Side-chain preferences of a minibinder designed against MutH

A histidine, able both to pack and to form hydrogen bonds, sits among the nonpolar residues of the C-terminal helix of MutH, a DNA mismatch repair protein from Histophilus somni. An 89-residue minibinder is modelled against this helix and the neighbouring surface. All structures and binding effects described here are computed, and experiments would be needed to confirm them.

The target sequence is: MTALTPPQHEAELLQRAKSIAGLTFAELAEELNLVVPPDLKRDKGWVGMLIETALGATAGSKAEQDFSHLGIELKTIPVNQQGYPLETTFVSLAPLAQNSGVTWHSSHVRYKLSKVLWIPIEGERQIPLAERHVGVPILWQPSSSQEQRLRQDWEELMDYIVLGKLTEITARIGEVLQLRPKGANSRALTKGIGKNGEIIDTLPLGFYLRKEFTAEILHDFLMD

The starting binder sequence is: MVEERRRRREKLFDKHFELFKKLVKALYEKGLISRSDTLRLFFGFGIFIRKMAEAGIEDPNLVKFIASTLTGVSYEEVLKEAEKVEEEE

Computed backbone of the complex, before any changes:
Amino acid sequence: MTALTPPQHEAELLQRAKSIAGLTFAELAEELNLVVPPDLKRDKGWVGMLIETALGATAGSKAEQDFSHLGIELKTIPVNQQGYPLETTFVSLAPLAQNSGVTWHSSHVRYKLSKVLWIPIEGERQIPLAERHVGVPILWQPSSSQEQRLRQDWEELMDYIVLGKLTEITARIGEVLQLRPKGANSRALTKGIGKNGEIIDTLPLGFYLRKEFTAEILHDFLMD
Amino acid sequence: MVEERRRRREKLFDKHFELFKKLVKALYEKGLISRSDTLRLFFGFGIFIRKMAEAGIEDPNLVKFIASTLTGVSYEEVLKEAEKVEEEE
């Protein structure tokens, strides 16, 4: 396994990202002395790890940006054959308790989305993992309009959380940002606010971007 | 060498990508390609650049051929739009 040093500058990060565009996962793994698993059933994070390794991101906690010294978050976007996102995009865990004084400007959502390097990847299940390609890198910051829409959704969703309305939250709430359960087979509980203001045990929730919003990001990049 | 191959891909990418974006925008604005076509082009450009770098091809008209091939817009139509885009620079 070849461990790259973190890129020292935004330009260096982009150069690395351009150099892997169009490679298959097998080609990229070979360059890094990594083994491609047969599928993702037991290796669900493997693609993320592949791209992180290729670009010199530090392994570790998801609370910080992948390139925190540059202020840049790394996100992969699995897309279909037409280039449309296949999945929502995880942003951060929702603060279900101990959230007094949290504002949009202090939020992890704003922090994580302040500058993002998007790496589209082929995600169609009929394409063998080794044969899937890495796409063109997109360095993105939200426009004023995009940030306002993100802020409006964040504030609406946080109102449900702080008012103890966890059971009223559905994936349909929010234009571009939504709340969804976070965890794979997790029985881990976290603290939240119940309907009477009491602290309860509840399942973790995460903030996710809708597929339509990430599709907008991809389209806007090409039209810029 | 891995590093040399990476530099070649990066060089070819940088040479053509900005013209490619301008061309895609022009084709979309004239209604010659759909929004779905623009999304599809993310992978097409990168894959073609990798193939061309591997083959050692540095044709200055590469981006026009890529656009025609990926969109299905005739090469003649692509050339017309490319001339307009190049004249603006």

Binder helix 1 runs from target Glu31, past Lys18 and Val136, to Leu222 and Met223. Binder helix 2 begins at the histidine, target His219, and crosses toward target Gly22 and Glu27. All mutations are in the binder, and each trial is made from and compared with the current lead, initially the starting design.

Trial 1, R35F+F43Q, gives a better predicted binder. On binder helix 2, Arg35 rests against target His219, while Phe35 also reaches Ala215, a plausible setting for an aromatic ring. Binder Phe43 lies against a target patch that includes Val79, Pro120 and Glu122, which Gln43 trades for contact with Gly83. A polar side chain may suit the vicinity of the acidic Glu122, but neither mutation can be credited separately. Both are carried forward.

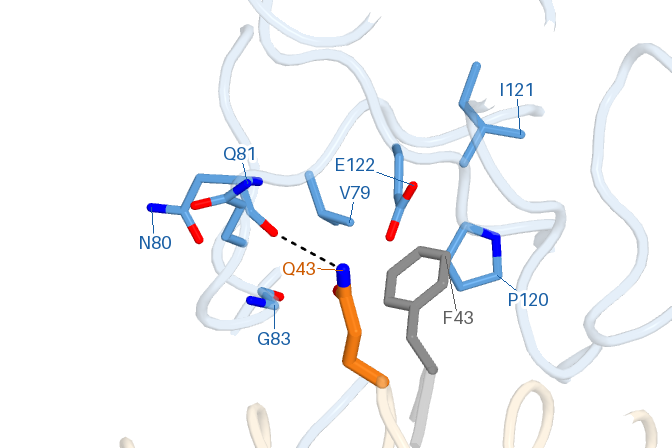
F43Q near target Val79, Gly83, Pro120 and Glu122, with the old side chain gray, the new one orange and target residues blue. Dashes in these pictures mark polar contacts in a single prediction; the text counts only contacts that most of the models share.

In trial 2, R40L leaves the ranking about unchanged. Binder residue 40, on helix 2, forms a backbone-to-backbone hydrogen bond with target Gln82, and leucine keeps it while leaning against the same residue. A main-chain interaction probably explains the tolerance. The current lead keeps Arg40.

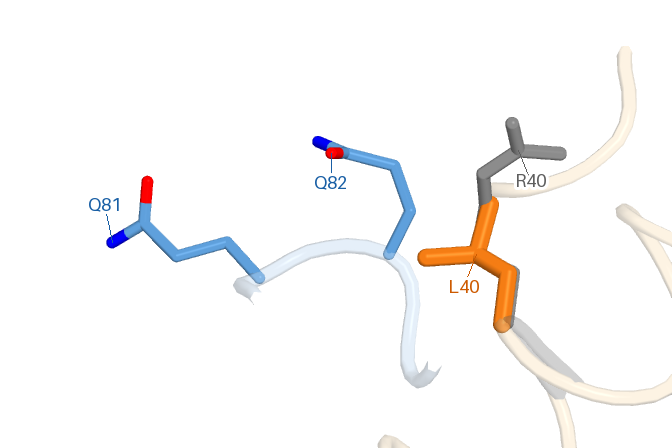
R40L beside target Gln81 and Gln82.

Trial 3, V2A+T38A, underperforms by a wide margin in silico. At the start of binder helix 1, Ala2 loses the contact of Val2 with target Glu31. On helix 2, Thr38 both touches and hydrogen-bonds to target His219, whereas Ala38 meets Leu222 instead. Losing the hold on the histidine is a plausible cause, although the effect of V2A cannot be separated. Both mutations are dropped.

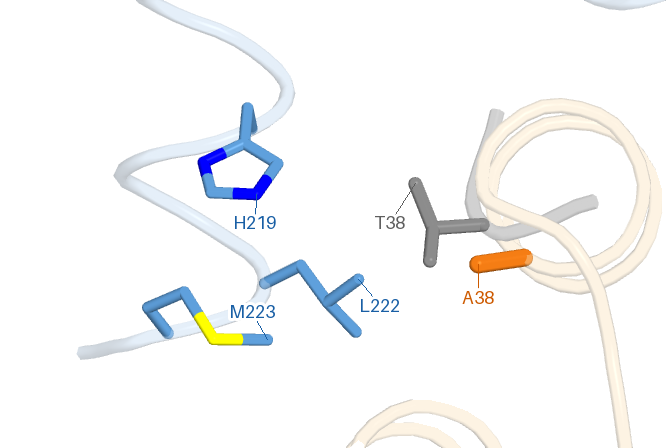
T38A with target His219, Leu222 and Met223.

Trial 4 changes the same positions with V2N+T38S and ranks lower. Binder Asn2 has no lasting contact with the target, and Ser38 only grazes target His219 and Leu222. Serine retains the hydroxyl of threonine but lacks its methyl group, which may help seat the residue against the histidine. Again position 2 could contribute, and the pair is discarded.

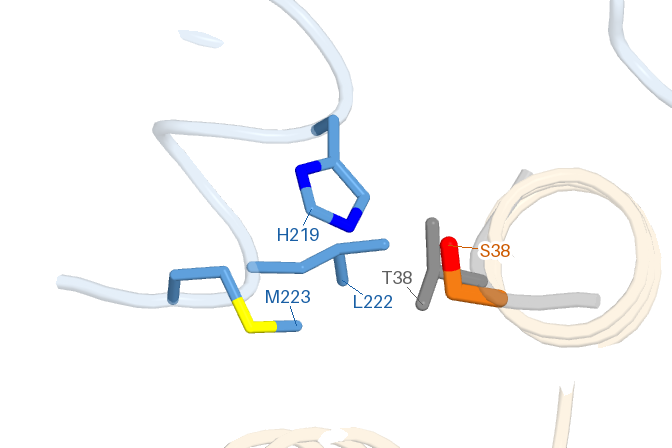
T38S with target His219, Leu222 and Met223.

With R5H+L39Y, trial 5 yields a far poorer predicted binder. On binder helix 1, His5 gives up only the marginal contact of Arg5 with target Glu31. On helix 2, Leu39 fits between target Gly83 and Tyr84 on one side and Leu218 and His219 on the other. Tyr39 exchanges Tyr84 and His219 for Gln82 and Leu222, while binder Lys21 and Val24 lose contact with target Leu222. The larger ring may disturb this junction. Neither mutation is kept.

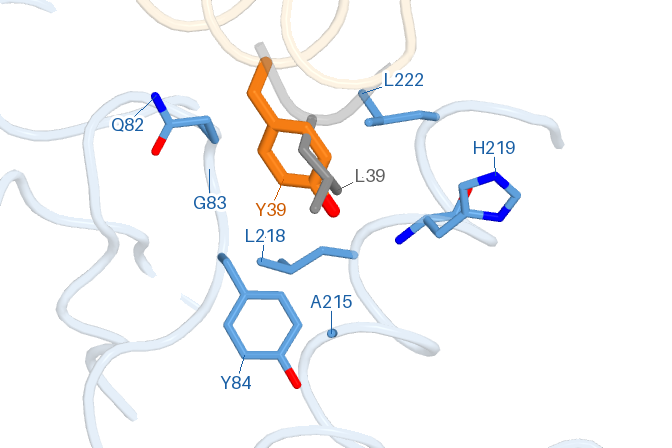
L39Y among target Gln82, Gly83, Tyr84, Leu218, His219 and Leu222.

Trial 6, E10L+R50V, outperforms the current lead in silico. On binder helix 1, Leu10 keeps the contact of Glu10 with target Gln15 and adds Lys18, whose long aliphatic chain can accommodate a nonpolar neighbour. On helix 2, Val50 stays against target Gly22 and Leu23 but lacks the salt bridge of Arg50 to Glu27. Elsewhere, binder Arg5 gains a salt bridge to target Glu31. The new contacts may outweigh the lost charge pair, though the share of each mutation is unknown. Both join the current lead.

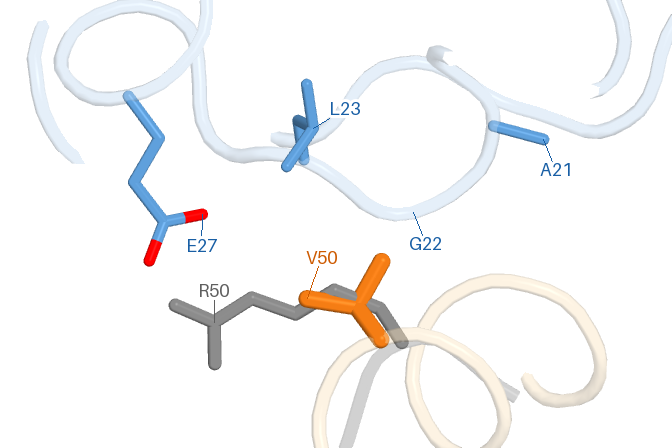
R50V near target Gly22, Leu23 and Glu27.

In trial 7, G46F ranks far lower. Gly46, on binder helix 2, only brushes target Ala21, Gly22 and Val136. Phe46 presses against Ala21 and the target stretch from His133 to Val136, and a hydrogen bond that binder Gln43 makes to target Glu122 in the current lead disappears. Added contact need not help: the helix probably passes too close to the target here to accept a ring. Gly46 stays.

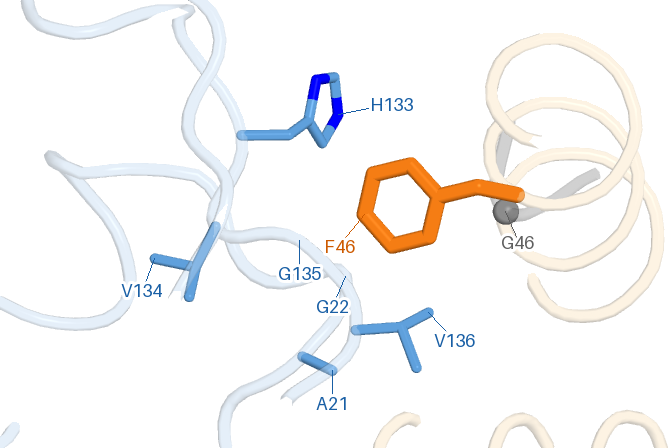
G46F near target Ala21, Gly22 and His133 to Val136, with the old binder laid onto the new pose.

Trial 8, F42L, produces a better predicted binder. Phe42, on binder helix 2, occupies a hydrophobic patch formed by target Val136, Ile138, Leu218, Phe221 and Leu222. Leu42 keeps these partners except Ile138, and binder Phe17 now reaches target Leu222. The smaller nonpolar side chain may let both helices settle more comfortably onto the patch. F42L is carried forward.

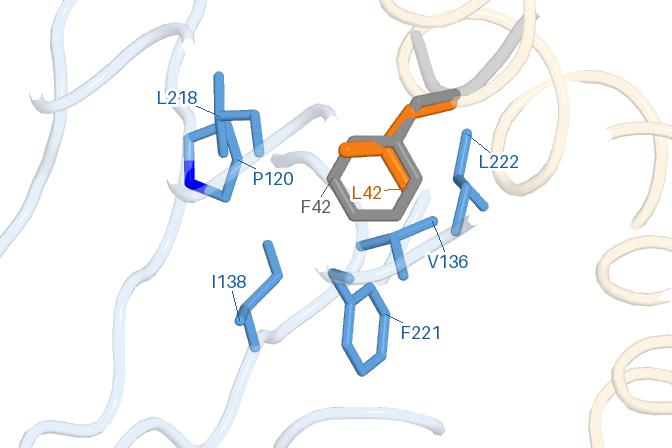
F42L among target Val136, Ile138, Leu218, Phe221 and Leu222.

R5Q+G46H, in trial 9, underperforms in silico. Binder Gln5 loses the salt bridges that Arg5 now makes to target Glu30 and Glu31. Binder His46 contacts target Ala21, Gly22, Gly135 and Val136 and hydrogen-bonds to the Val134 backbone. Yet binder Gln43 again loses its bond to target Glu122, and binder Val50 leaves target Leu23. The resemblance to G46F suggests crowding at position 46, and the pair is not adopted.

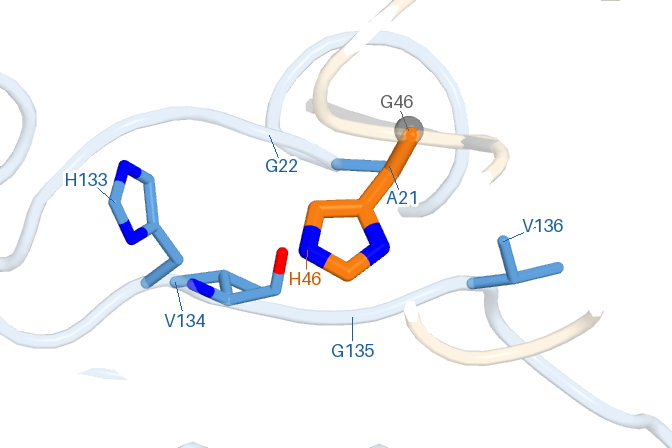
G46H near target Ala21, Gly22, Val134, Gly135 and Val136.

Trial 10, F13A+F20Y, ranks lower. On binder helix 1, Phe13 spans target Lys18, Ala21 and Val136, and Phe20 touches target Leu222. Neither replacement holds a consistent contact, and the salt bridges of binder Arg5 also vanish. Alanine is presumably too short, and a tyrosine hydroxyl may be ill suited to the nonpolar surface. Either could account for the result, and both phenylalanines remain.

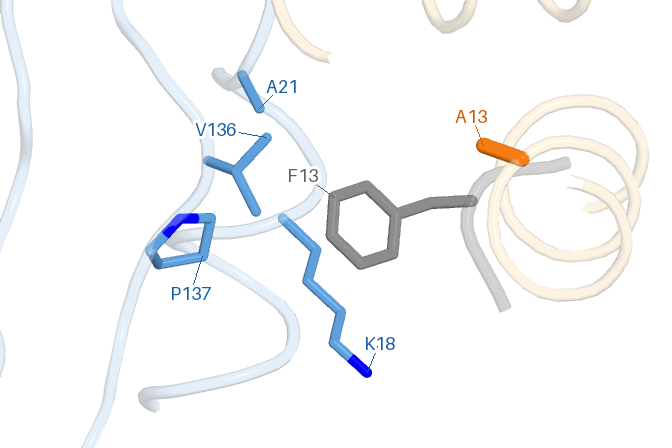
F13A with target Lys18, Ala21, Val136 and Pro137.

In trial 11, T38V ranks about level with the current lead. Binder Val38 cannot hydrogen-bond to target His219, but still lies against it and adds Leu222 and Met223. Valine has nearly the shape of threonine, so alongside the alanine and serine results this suggests that a branched side chain matters here and that packing can replace the hydrogen bond. Thr38 is retained.

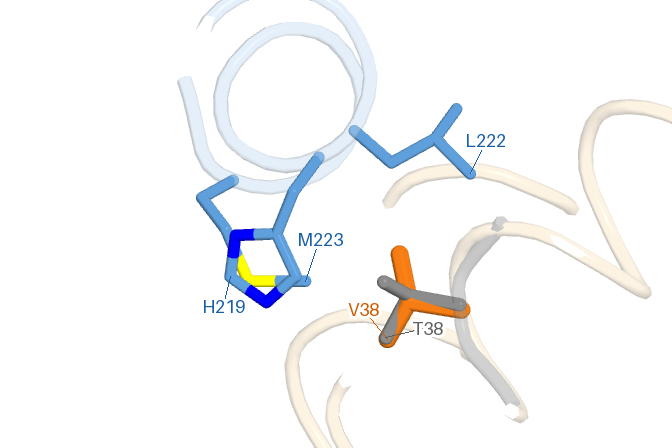
T38V with target His219, Leu222 and Met223.

Trial 12, L10Q, makes little difference in silico. Binder Gln10 keeps target Gln15 and exchanges Lys18 for Ser19, while binder Phe13 regains a contact with target Pro137. Position 10 apparently does not require a hydrophobic residue, since an uncharged polar one serves about as well. Leu10 stays in the current lead.

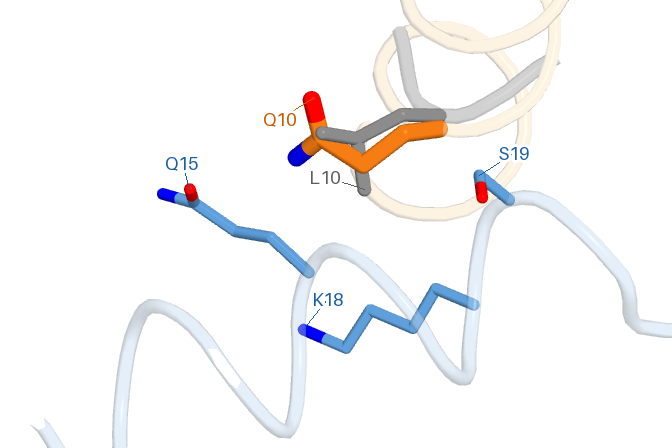
L10Q beside target Gln15, Lys18 and Ser19.

The charge reversal R5E, in trial 13, gives a comparable predicted binder. The salt bridges from binder Arg5 to target Glu30 and Glu31 are lost, and Glu5 sits near the similarly charged Glu31. These contacts would suggest a penalty and do not explain the result, although water may screen charges near the end of the helix. The tolerance points to L39Y and G46H as the likelier causes in trials 5 and 9. Arg5 is kept.

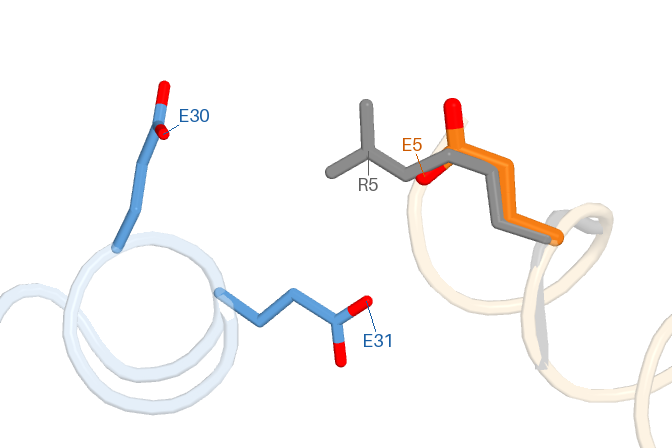
R5E beside target Glu30 and Glu31.

Trial 14, F13R+K25R, is a poorer predicted binder. Binder Arg13 hydrogen-bonds to the backbone of target Lys18 but does not reproduce the packing of the phenyl ring. Binder Phe17 and Phe45 also lose target Leu222 and Val136, respectively. Farther along helix 1, Arg25 touches target Met223 just as Lys25 does, so position 13 is the more probable cause, in line with trial 10. Neither mutation is adopted.

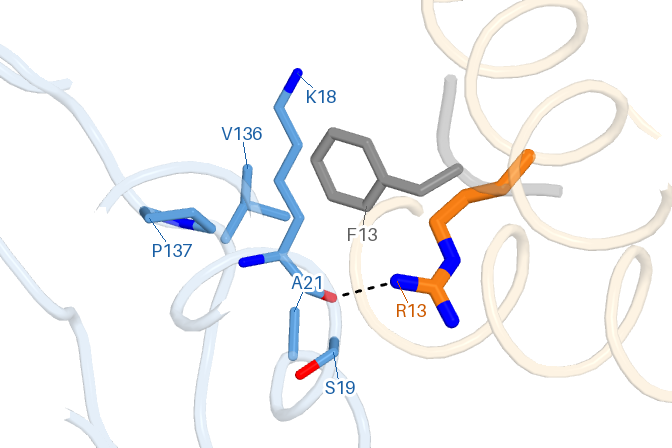
F13R near target Lys18, Ser19, Ala21 and Val136.

In trial 15, F35L+G46N underperforms heavily in silico. Binder Leu35 keeps target His219 but loses Ala215, and Asn46 presses on target Ala21 and Val136, which glycine only skims. Binder Phe13 loses target Ala21, and binder Phe17 and Phe20 lose target Leu222. A side chain at position 46 may again be displacing the binder, though removal of the ring at 35 could also contribute. The current lead is unchanged.

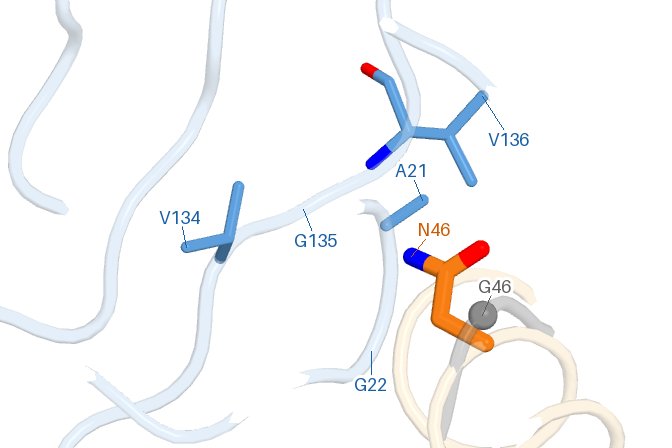
G46N near target Ala21, Gly22, Gly135 and Val136.

Trial 16, T38S+L42D, ranks lower. Binder Ser38 keeps the hydrogen bond to target His219 but not the packing of threonine. Binder Asp42 retains only Leu222 of the target's hydrophobic patch, and the bond from binder Gln43 to target Glu122 is lost. Placing a carboxylate among nonpolar residues is probably costly, although serine also features in the lower-ranked trial 4. Both mutations are dropped.

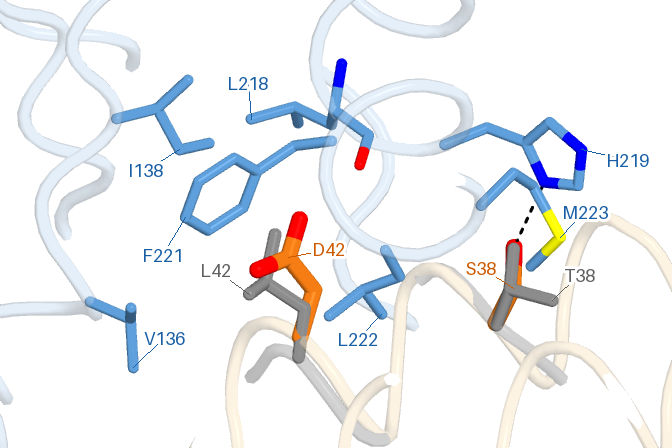
T38S+L42D with target Val136, Leu218, His219, Phe221 and Leu222.

The best design overall is that of trial 8, which carries E10L+R35F+F42L+F43Q+R50V. It ranks far higher than the starting design, and its interface is predicted with confidence.

Its sequence is: MVEERRRRRLKLFDKHFELFKKLVKALYEKGLISFSDTLRLLQGFGIFIVKMAEAGIEDPNLVKFIASTLTGVSYEEVLKEAEKVEEEE

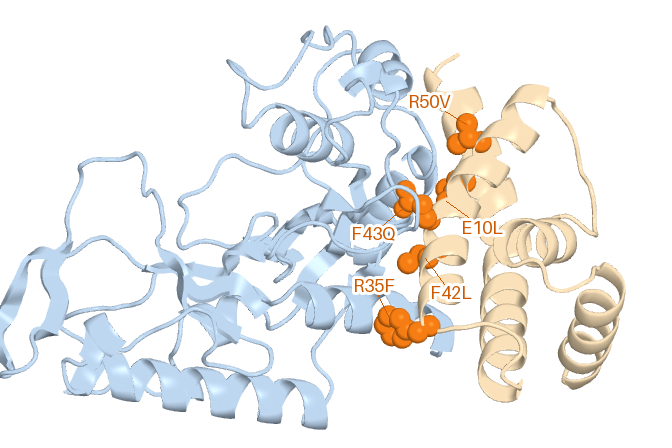
The whole final complex, with the target pale blue, the binder pale orange and the side chains that differ from the start as orange spheres.

The predictions favor a binder that covers target Val136 and the C-terminal helix with nonpolar side chains of suitable size. Leucine is preferred to phenylalanine at binder position 42, the only gain traced to a single mutation. Paired mutations support phenylalanine at 13 against target Lys18, Ala21 and Val136, and leucine at 39 between target Tyr84 and His219. Binder position 38 appears to need a small branched residue, threonine or valine, against target His219. In the binder, Phe35 with Gln43 and Leu10 with Val50 are favored as pairs, while positions 5, 10 and 40 each tolerate a change in chemistry.

The predictions also favor glycine at binder position 46, since every design with a side chain there ranks lower despite the added contacts. On the less direct evidence of paired mutations, they argue against aspartate at 42, tyrosine at 39, alanine or serine at 38, and loss of the ring at 13. Close nonpolar fit appears to matter more for predicted binding to this site than salt bridges at its edge.